# Designing a nanobody against an ANTAR domain-containing protein

The target is an ANTAR domain-containing protein from Streptomyces.

Target sequence: MSSPPTSPLDERDEMEALRRECEHLRAAVGAHEAVDQAIGVIVAVGRVEPAVAWDVLREVSMNRNRKLRLVADTLVAWASGRGELPDDVRRELRVRLASALRPT

Starting nanobody, numbered sequentially along the chain: QVQLVESGGGLVQPGGSLRLSCAASGSISSLTPMGWYRQAPGKQRELVAHIVAFDATNYADSVKGRFTISRDNAKNTVYLQMNSLKPEDTAVYYCNEVPTPRRRRARGGGLGLLSWGQGTQVTVSS

Computed backbone of the complex, before any changes:
Amino acid sequence: MSSPPTSPLDERDEMEALRRECEHLRAAVGAHEAVDQAIGVIVAVGRVEPAVAWDVLREVSMNRNRKLRLVADTLVAWASGRGELPDDVRRELRVRLASALRPT
Amino acid sequence: QVQLVESGGGLVQPGGSLRLSCAASGSISSLTPMGWYRQAPGKQRELVAHIVAFDATNYADSVKGRFTISRDNAKNTVYLQMNSLKPEDTAVYYCNEVPTPRRRRARGGGLGLLSWGQGTQVTVSS
Repeated sequence: MSSPPTSPLDERDEMEALRRECEHLRAAVGAHEAVDQAIGVIVAVGRVEPAVAWDVLREVSMNRNRKLRLVADTLVAWASGRGELPDDVRRELRVRLASALRPT
Repeated sequence: QVQLVESGGGLVQPGGSLRLSCAASGSISSLTPMGWYRQAPGKQRELVAHIVAFDATNYADSVKGRFTISRDNAKNTVYLQMNSLKPEDTAVYYCNEVPTPRRRRARGGGLGLLSWGQGTQVTVSS
């Protein structure tokens, strides 16, 4: 059990710190949702296992120097009919999927 | 329900070429993964080539470098260009959707999500 703050100003500072932590956690949850959804898109259109789809998504992000969350958002939007894939992302997806489909 | 019709098979000499066609009776999205399968007498049906979204392709080792899968979305048709044919390529060739990894492992479901067509016979002999 922690001691209570000694003044009203300490309580306000603690509440503001907690509020910012909640905002950071909510943003992190949102990023995970987008990435998981994009993995599902790649599973469906590429007929690959989820772990393979994750590798494809990660490699597209790395090779095109685009933030992972933004690639994921773009894929989900495209799959929902709400936009087109940038040409460099589309071509990289083709390369990564072709490599991922090779038999072991 | 989409029906698939294979054509283009025939009798060829070793080293010859054939181009197989798979026509769909209805629209198939260019994003739908499609594959060519073959079944030789006494053997199980095997996937030899497939094409997925963004025209990413893959091939069985036995046909790599000799076969090319492609599609023409305007014609709702998938092709298999077969070059340098060998007697071992003799089989009935079929096209179908490529199932998800989960469906590929399902008992009773087997390969493909669409009904199999009659196939097209390819015979490579002297």

All structures and binding effects here are computed rather than measured, and they may be mistaken.

## The CDR3 and CDR2 loops

Does changing the binder's Pro99 to Arg and Pro101 to Ser weaken binding? Both sit in CDR3, where Pro99 grazes target Arg47 and Pro101 rests against target Arg47, Val48 and Glu49.

Yes, predicted binding is far weaker, and the starting design remains the baseline, the best design so far. No reliable bound structure emerges. Proline restricts backbone motion, so losing both may leave the loop too flexible.

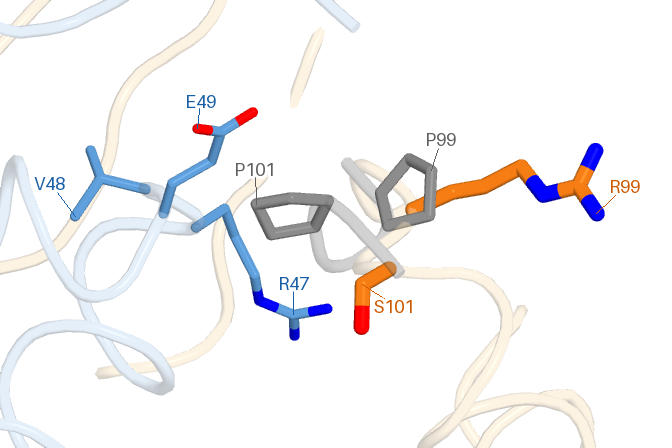
Pro99 to Arg and Pro101 to Ser, with old side chains in gray, new ones in orange, and target Arg47, Val48 and Glu49 in blue. The close-ups each come from a single predicted structure, whose polar contacts are dashed; only those that persist from model to model count as bonds in the text.

What is the verdict on Thr57 to Leu with Pro99 to Tyr? Thr57 in CDR2 only brushes target Ala98, as Pro99 does target Arg47.

The pair is predicted to be highly detrimental. The binder cannot be placed with confidence, and such faint original contacts do not explain why.

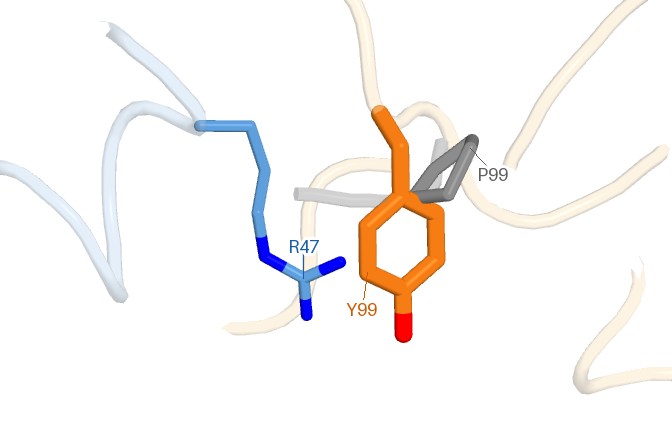
Pro99 to Tyr beside target Arg47.

How do Ala53 to Asp and Ala56 to Gly affect the favorability of binding? Ala53 lies against target Val45, their backbones joined by a hydrogen bond. Ala56 meets Arg94, Leu97 and Ala98 on a target helix.

Computed favorability drops sharply, and the binding geometry becomes uncertain. Aspartate may put a charge against a nonpolar surface, while glycine removes a methyl group from the helix contact and loosens the backbone.

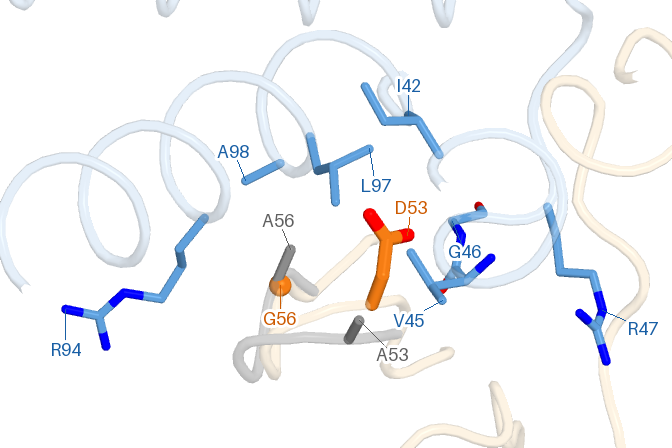
Ala53 to Asp and Ala56 to Gly near target Val45, Arg94, Leu97 and Ala98.

Is the variant with Asp55 to Pro and Pro99 to Arg a weaker or stronger partner? Asp55 just reaches target Arg94, and Pro99 is at the fringe of target Arg47.

Much weaker, the prediction suggests, with no dependable complex. Adding a proline to one loop and removing one from another could reshape both.

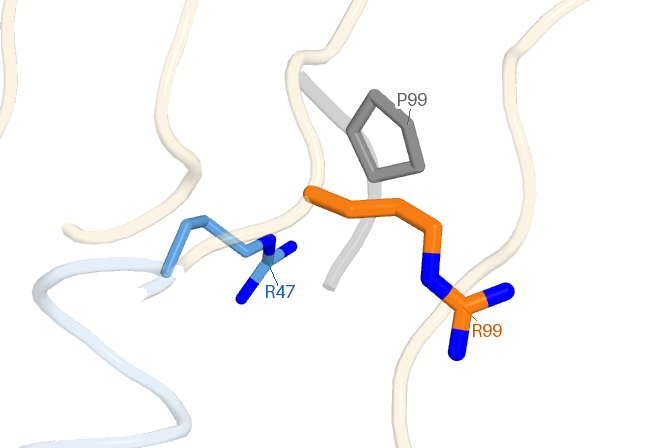
Pro99 to Arg next to target Arg47.

## CDR1 and the helical face opposite CDR2

Do Pro33 to Ala and Thr57 to Lys make a weaker binder? Pro33 in CDR1 leans on target Arg47, while Thr57 skims target Ala98.

No, a stronger one is predicted, and both replacements enter the baseline. Ala33 and Lys57 keep much the same contacts. Elsewhere, binder Leu31 gains contact with target Val45, and binder His50 loses it with target Leu101. CDR1 may settle differently without its proline, though neither replacement can be credited alone.

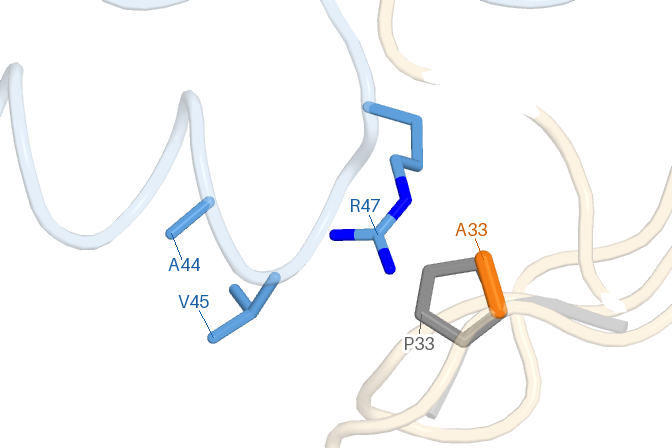
Pro33 to Ala with target Ala44, Val45 and Arg47.

What is the verdict on Val52 to Thr with Lys57 to Arg? Val52 sits against target Gly46 and Leu101, and Lys57 hardly reaches target Ala98.

The modelled effect is very harmful, leaving no clear binding position. Threonine is shaped like valine but trades a methyl for a hydroxyl, which may be costly to bury beside a leucine.

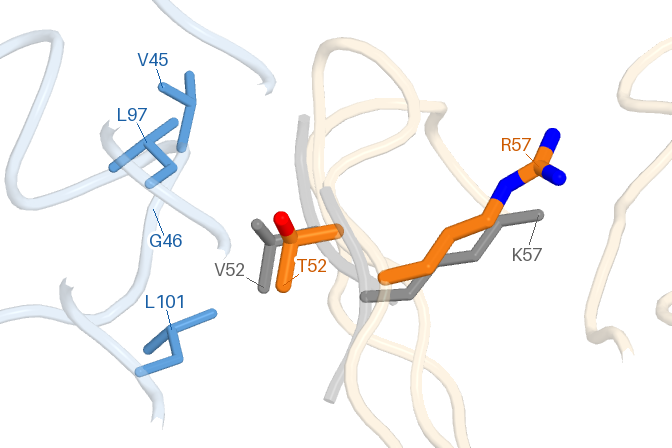
Val52 to Thr and Lys57 to Arg near target Gly46, Leu97 and Leu101.

What happens to binding favorability with Ala53 to Ser and Phe54 to Ser? Ala53 holds target Val45, while Phe54 nestles among target Trp78, Leu85, Leu93, Arg94 and Leu97.

It falls steeply in the prediction, and the complex is poorly defined. A small, polar serine probably cannot fill the largely hydrophobic pocket that the phenyl ring occupies.

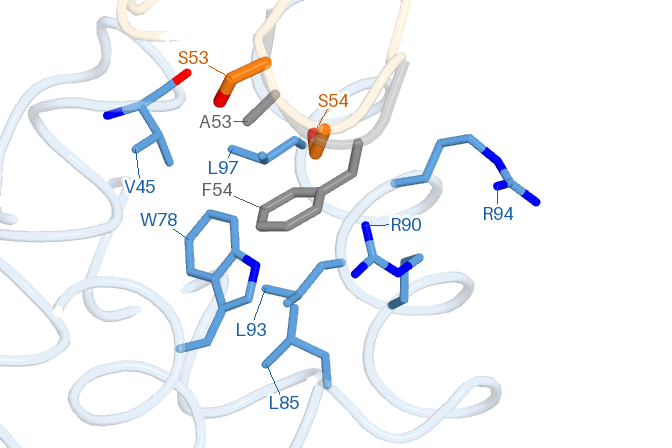
Ala53 to Ser and Phe54 to Ser among target Val45, Trp78, Leu85, Leu93 and Leu97.

Do Phe54 to Tyr and Asn58 to Ser give a weaker or stronger partner? Phe54 fills that same pocket, and Asn58 lies against target Leu101 and hydrogen bonds to its backbone.

A far weaker one is expected, without a trustworthy bound arrangement. Tyrosine keeps the ring but may push a hydroxyl in among the leucines, and serine may be too short to keep the hydrogen bond.

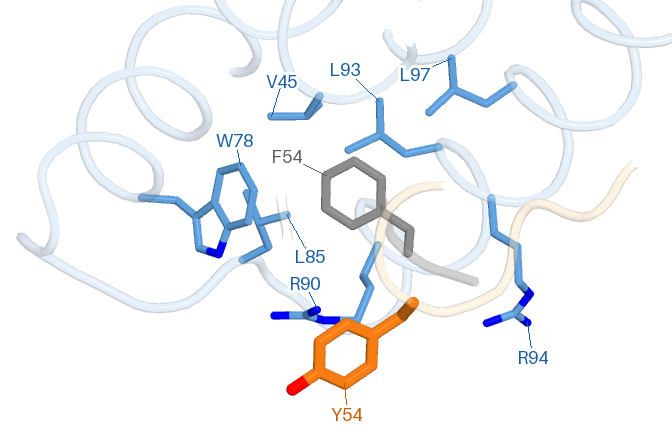
Phe54 to Tyr with target Trp78, Leu85, Leu93 and Leu97.

## Around target Trp78 and Arg47

Is binding weakened by Leu31 to Arg and Arg105 to Thr? Leu31 contacts target Val45 and Trp78, and Arg105 in CDR3 forms a salt bridge with target Glu49.

No, predicted binding is stronger, and both replacements join the baseline. Arg31 keeps the leucine's contacts, reaches target Ala79, and hydrogen bonds to the backbone of target Trp78 and Ala79. Binder Phe54 also picks up target Val45, whereas Thr105 has no lasting contact. The new hydrogen bonds plausibly outweigh the lost salt bridge, although the trial does not separate the two changes.

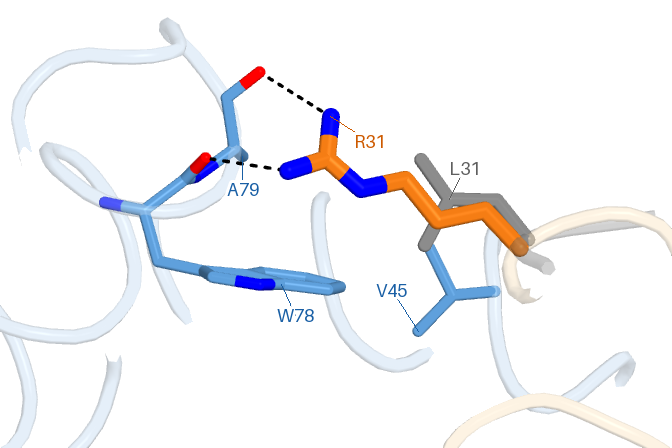
Leu31 to Arg beside target Val45, Trp78 and Ala79.

What is the verdict on Arg31 to Phe, Pro99 to Leu and Thr100 to Pro? Arg31 bonds to target Trp78 and Ala79. Pro99 and Thr100 both graze target Arg47, with Thr100 also brushing target Val43.

The set is computed to be strongly detrimental. Phe31 still touches target Val45 and Trp78, but its ring cannot make the hydrogen bonds, a likely part of the cost. Leu99 remains peripheral, and Pro100 sits more firmly on target Arg47 without rescuing the design.

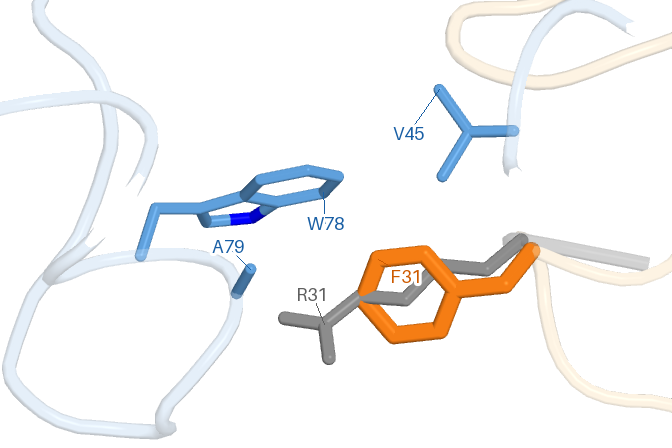
Arg31 to Phe with target Val45, Trp78 and Ala79.

How does binding favorability respond to Ala33 to Leu and Val98 to Thr? Both original residues rest on target Arg47, and Val98 also hydrogen bonds to it through its own backbone.

It is predicted to go down a long way, with no convincing placement of the binder. Leucine may crowd the arginine, and threonine adds polarity to a packing contact.

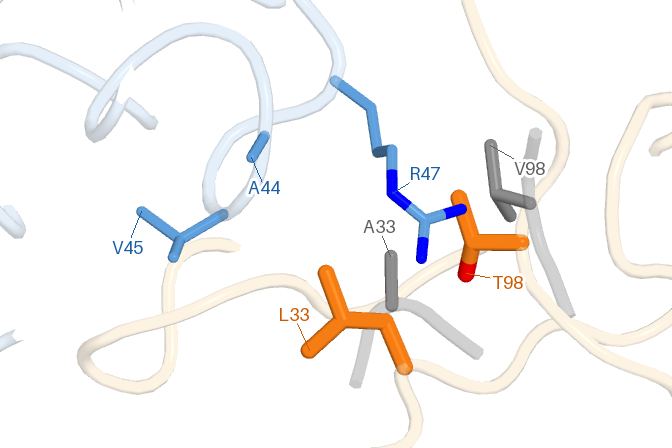
Ala33 to Leu and Val98 to Thr near target Ala44, Val45 and Arg47.

Is the binder weaker or stronger with Arg31 to Val, Ala53 to Leu and Arg103 to Val? Arg31 spans target Val45, Trp78 and Ala79, Ala53 pairs with the backbone of target Val45, and Arg103 skims target Pro50.

Far weaker, according to the model. Val31 keeps only target Val45. Leu53 touches target Val45 and Trp78 but loses the backbone pairing, and Val103 makes no stable contact. Binder Phe54 trades target Val45 for Arg90. The missing hydrogen bonds in both CDR1 and CDR2 are a likely cause.

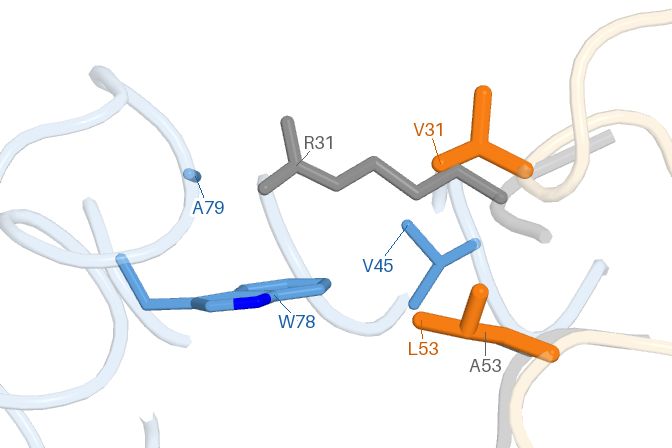
Arg31 to Val and Ala53 to Leu beside target Val45, Trp78 and Ala79.

## The target loops around Glu49 and Leu101

Do Pro101 to Ala and Thr105 to Arg weaken the binder? Pro101 covers target Arg47, Val48 and Glu49, while Thr105 has no consistent partner.

Yes, predicted binding is weaker, so the baseline stands. Arg105 restores the salt bridge to target Glu49, and new hydrogen bonds link binder Phe54 to target Arg94 and binder Arg104 to target Arg47. However, Ala101 lets go of target Arg47, and binder Arg31 of target Val45. These mixed changes do not clearly explain the result.

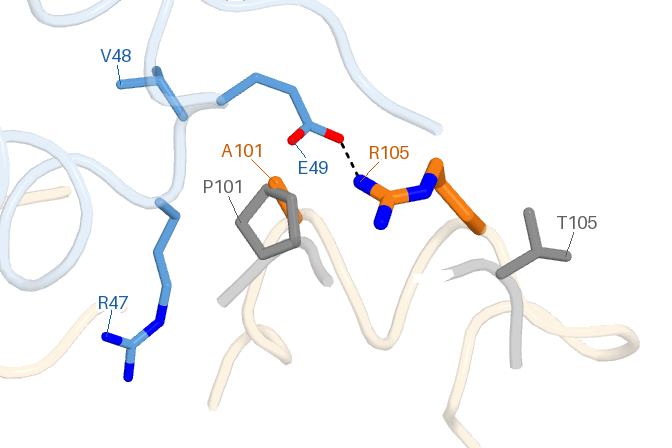
Pro101 to Ala and Thr105 to Arg along target Arg47, Val48 and Glu49.

What is the verdict on Val52 to Thr with Thr100 to Ser? Val52 touches target Gly46 and Leu101, and Thr100 has only glancing contact with target Val43 and Arg47.

The prediction is severely unfavorable, with the binding position unresolved. Thr52 has now fared badly with two different companions, which strengthens the suspicion that this site needs a nonpolar side chain.

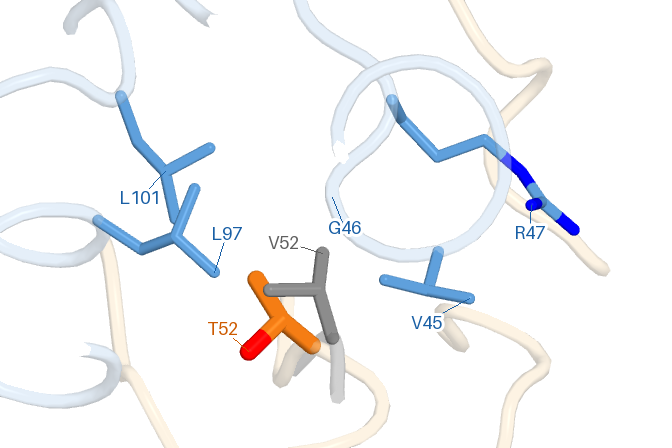
Val52 to Thr near target Gly46, Arg47 and Leu101.

How is binding favorability affected by Arg31 to His and Pro99 to Glu? Arg31 engages the backbone of target Trp78 and Ala79, and Pro99 lightly touches target Arg47.

It declines greatly in the computation, which yields no reliable complex. Histidine probably lacks arginine's reach, and any attraction between the glutamate and target Arg47 appears insufficient to compensate.

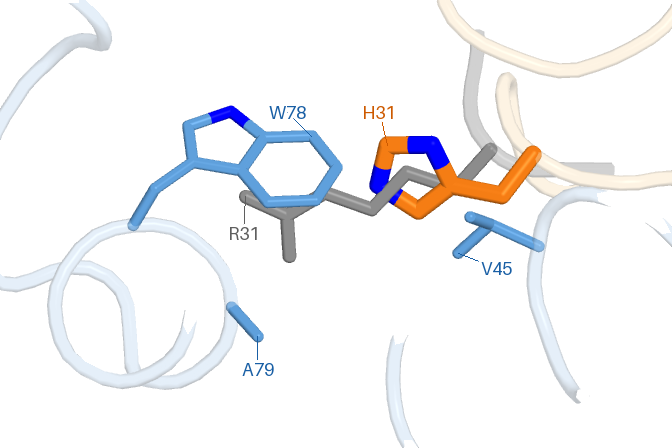
Arg31 to His with target Val45, Trp78 and Ala79.

Do Asp55 to Tyr and Ala56 to Gly make a weaker or stronger partner? Asp55 grazes target Arg94, while Ala56 fits against target Arg94, Leu97 and Ala98.

A much weaker one is predicted, and its placement is uncertain. As in the earlier Gly56 variant, losing the methyl group may matter, though the bulky tyrosine could also interfere.

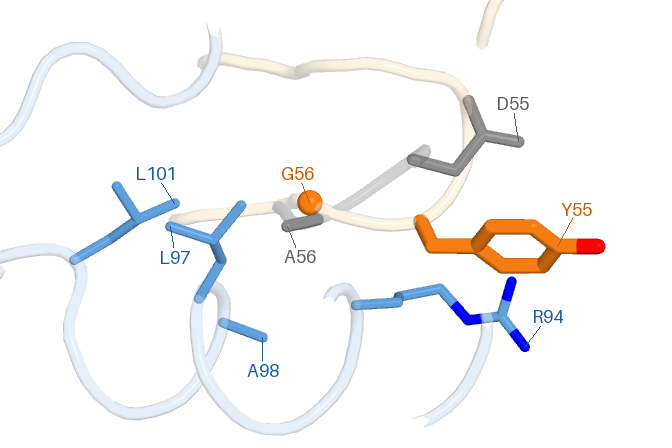
Asp55 to Tyr and Ala56 to Gly beside target Arg94, Leu97 and Ala98.

Does combining Val52 to Met, Phe54 to Glu and Lys57 to Phe weaken binding? Val52 meets target Gly46 and Leu101, Phe54 occupies the pocket by target Trp78, and Lys57 brushes target Ala98 and Leu101.

Yes, modelled binding is far weaker, with no well-defined interface. Burying a carboxylate among leucines is the most obvious suspect, but the other replacements may contribute.

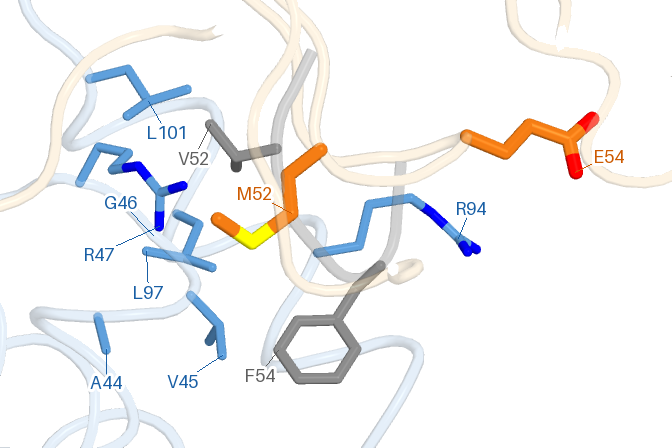
Val52 to Met and Phe54 to Glu near target Val45, Gly46, Leu97 and Leu101.

What is the verdict on Ala33 to Tyr, Phe54 to Ile and Pro101 to Met? Ala33 touches target Arg47, Phe54 sits in the leucine-lined pocket, and Pro101 lies along target Arg47 through Glu49.

They are predicted to do great harm, leaving no credible bound structure. Tyrosine may be too large at position 33, and isoleucine, though hydrophobic, lacks the ring's flat shape and reach.

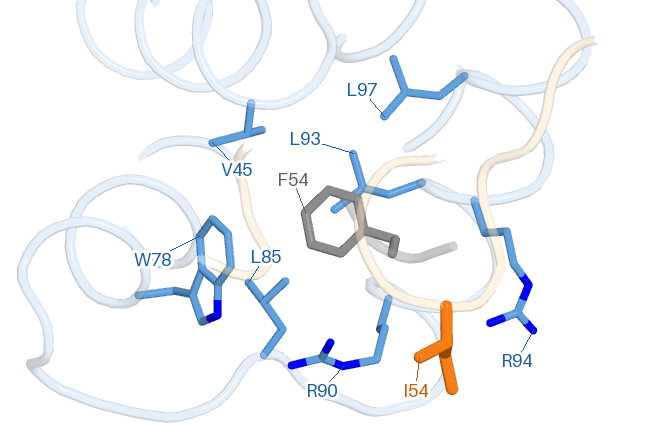
Phe54 to Ile among target Trp78, Leu85, Leu93 and Leu97.

How do His50 to Met, Pro101 to Ala and Thr105 to Arg affect binding favorability? In this baseline His50 again touches target Leu101, Pro101 covers target Arg47 through Glu49, and Thr105 has no regular contact.

Predicted favorability goes up, and all three are carried forward. Met50 lies against target Leu101 and Pro103, Ala101 keeps target Val48 and Glu49, and Arg105 both rests on target Glu49 and forms a salt bridge with it. Binder Val52 gains target Arg47, binder Phe54 gains target Arg90, and binder Asn58 hydrogen bonds to the backbone of target Ala98. Binder Arg31 loses its packing against target Val45 and Ala79.

The two CDR3 replacements alone are unfavorable on the same baseline, so His50 to Met makes the difference. Its flexible, nonpolar chain probably suits the leucine and proline surface better than histidine's polar ring.

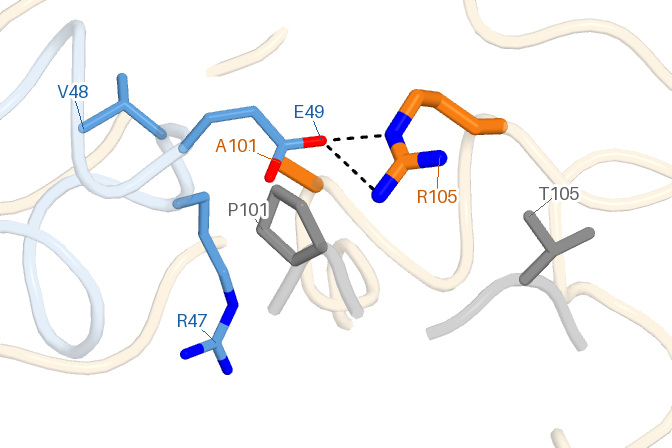
Pro101 to Ala and Thr105 to Arg with target Arg47, Val48 and Glu49.

## The whole interface

That variant is the best overall, predicted to bind far better than the start. It carries Leu31 to Arg, Pro33 to Ala, His50 to Met, Thr57 to Lys and Pro101 to Ala, with the original Arg105 restored.

Final sequence: QVQLVESGGGLVQPGGSLRLSCAASGSISSRTAMGWYRQAPGKQRELVAMIVAFDAKNYADSVKGRFTISRDNAKNTVYLQMNSLKPEDTAVYYCNEVPTARRRRARGGGLGLLSWGQGTQVTVSS

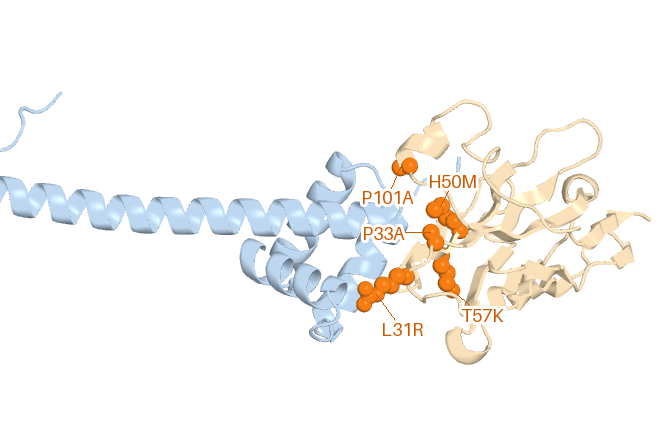
The final complex, with the target in pale blue, the binder in pale orange and side chains that differ from the start as orange spheres.

The predictions favor a closely fitted, mostly nonpolar CDR2. Phe54 fills the pocket lined by target Trp78, Leu85, Leu93 and Leu97, while Met50 and Val52 cover target Leu101. Small alanines at 53 and 56 sit close to the target helices, and Asn58 supplies hydrogen bonds to the target backbone.

Around that core, they favor long polar side chains: Arg31 for the backbone of target Trp78 and Ala79, and Arg104 for that of target Arg47 and Arg102. Arg105 pairs with target Glu49, though that salt bridge does not guarantee a gain. Target Arg47 is met by a small Ala33 and the backbone of binder Val98.

The predictions argue against polar or bulkier residues at binder positions 52 and 53, glycine at 56, large residues at 33, and giving up Arg31 or Phe54. Every variant lacking Pro99 also fares badly despite its minimal contact, perhaps because it shapes CDR3. Since replacements always come in groups here, these cautions are inferences from recurring patterns.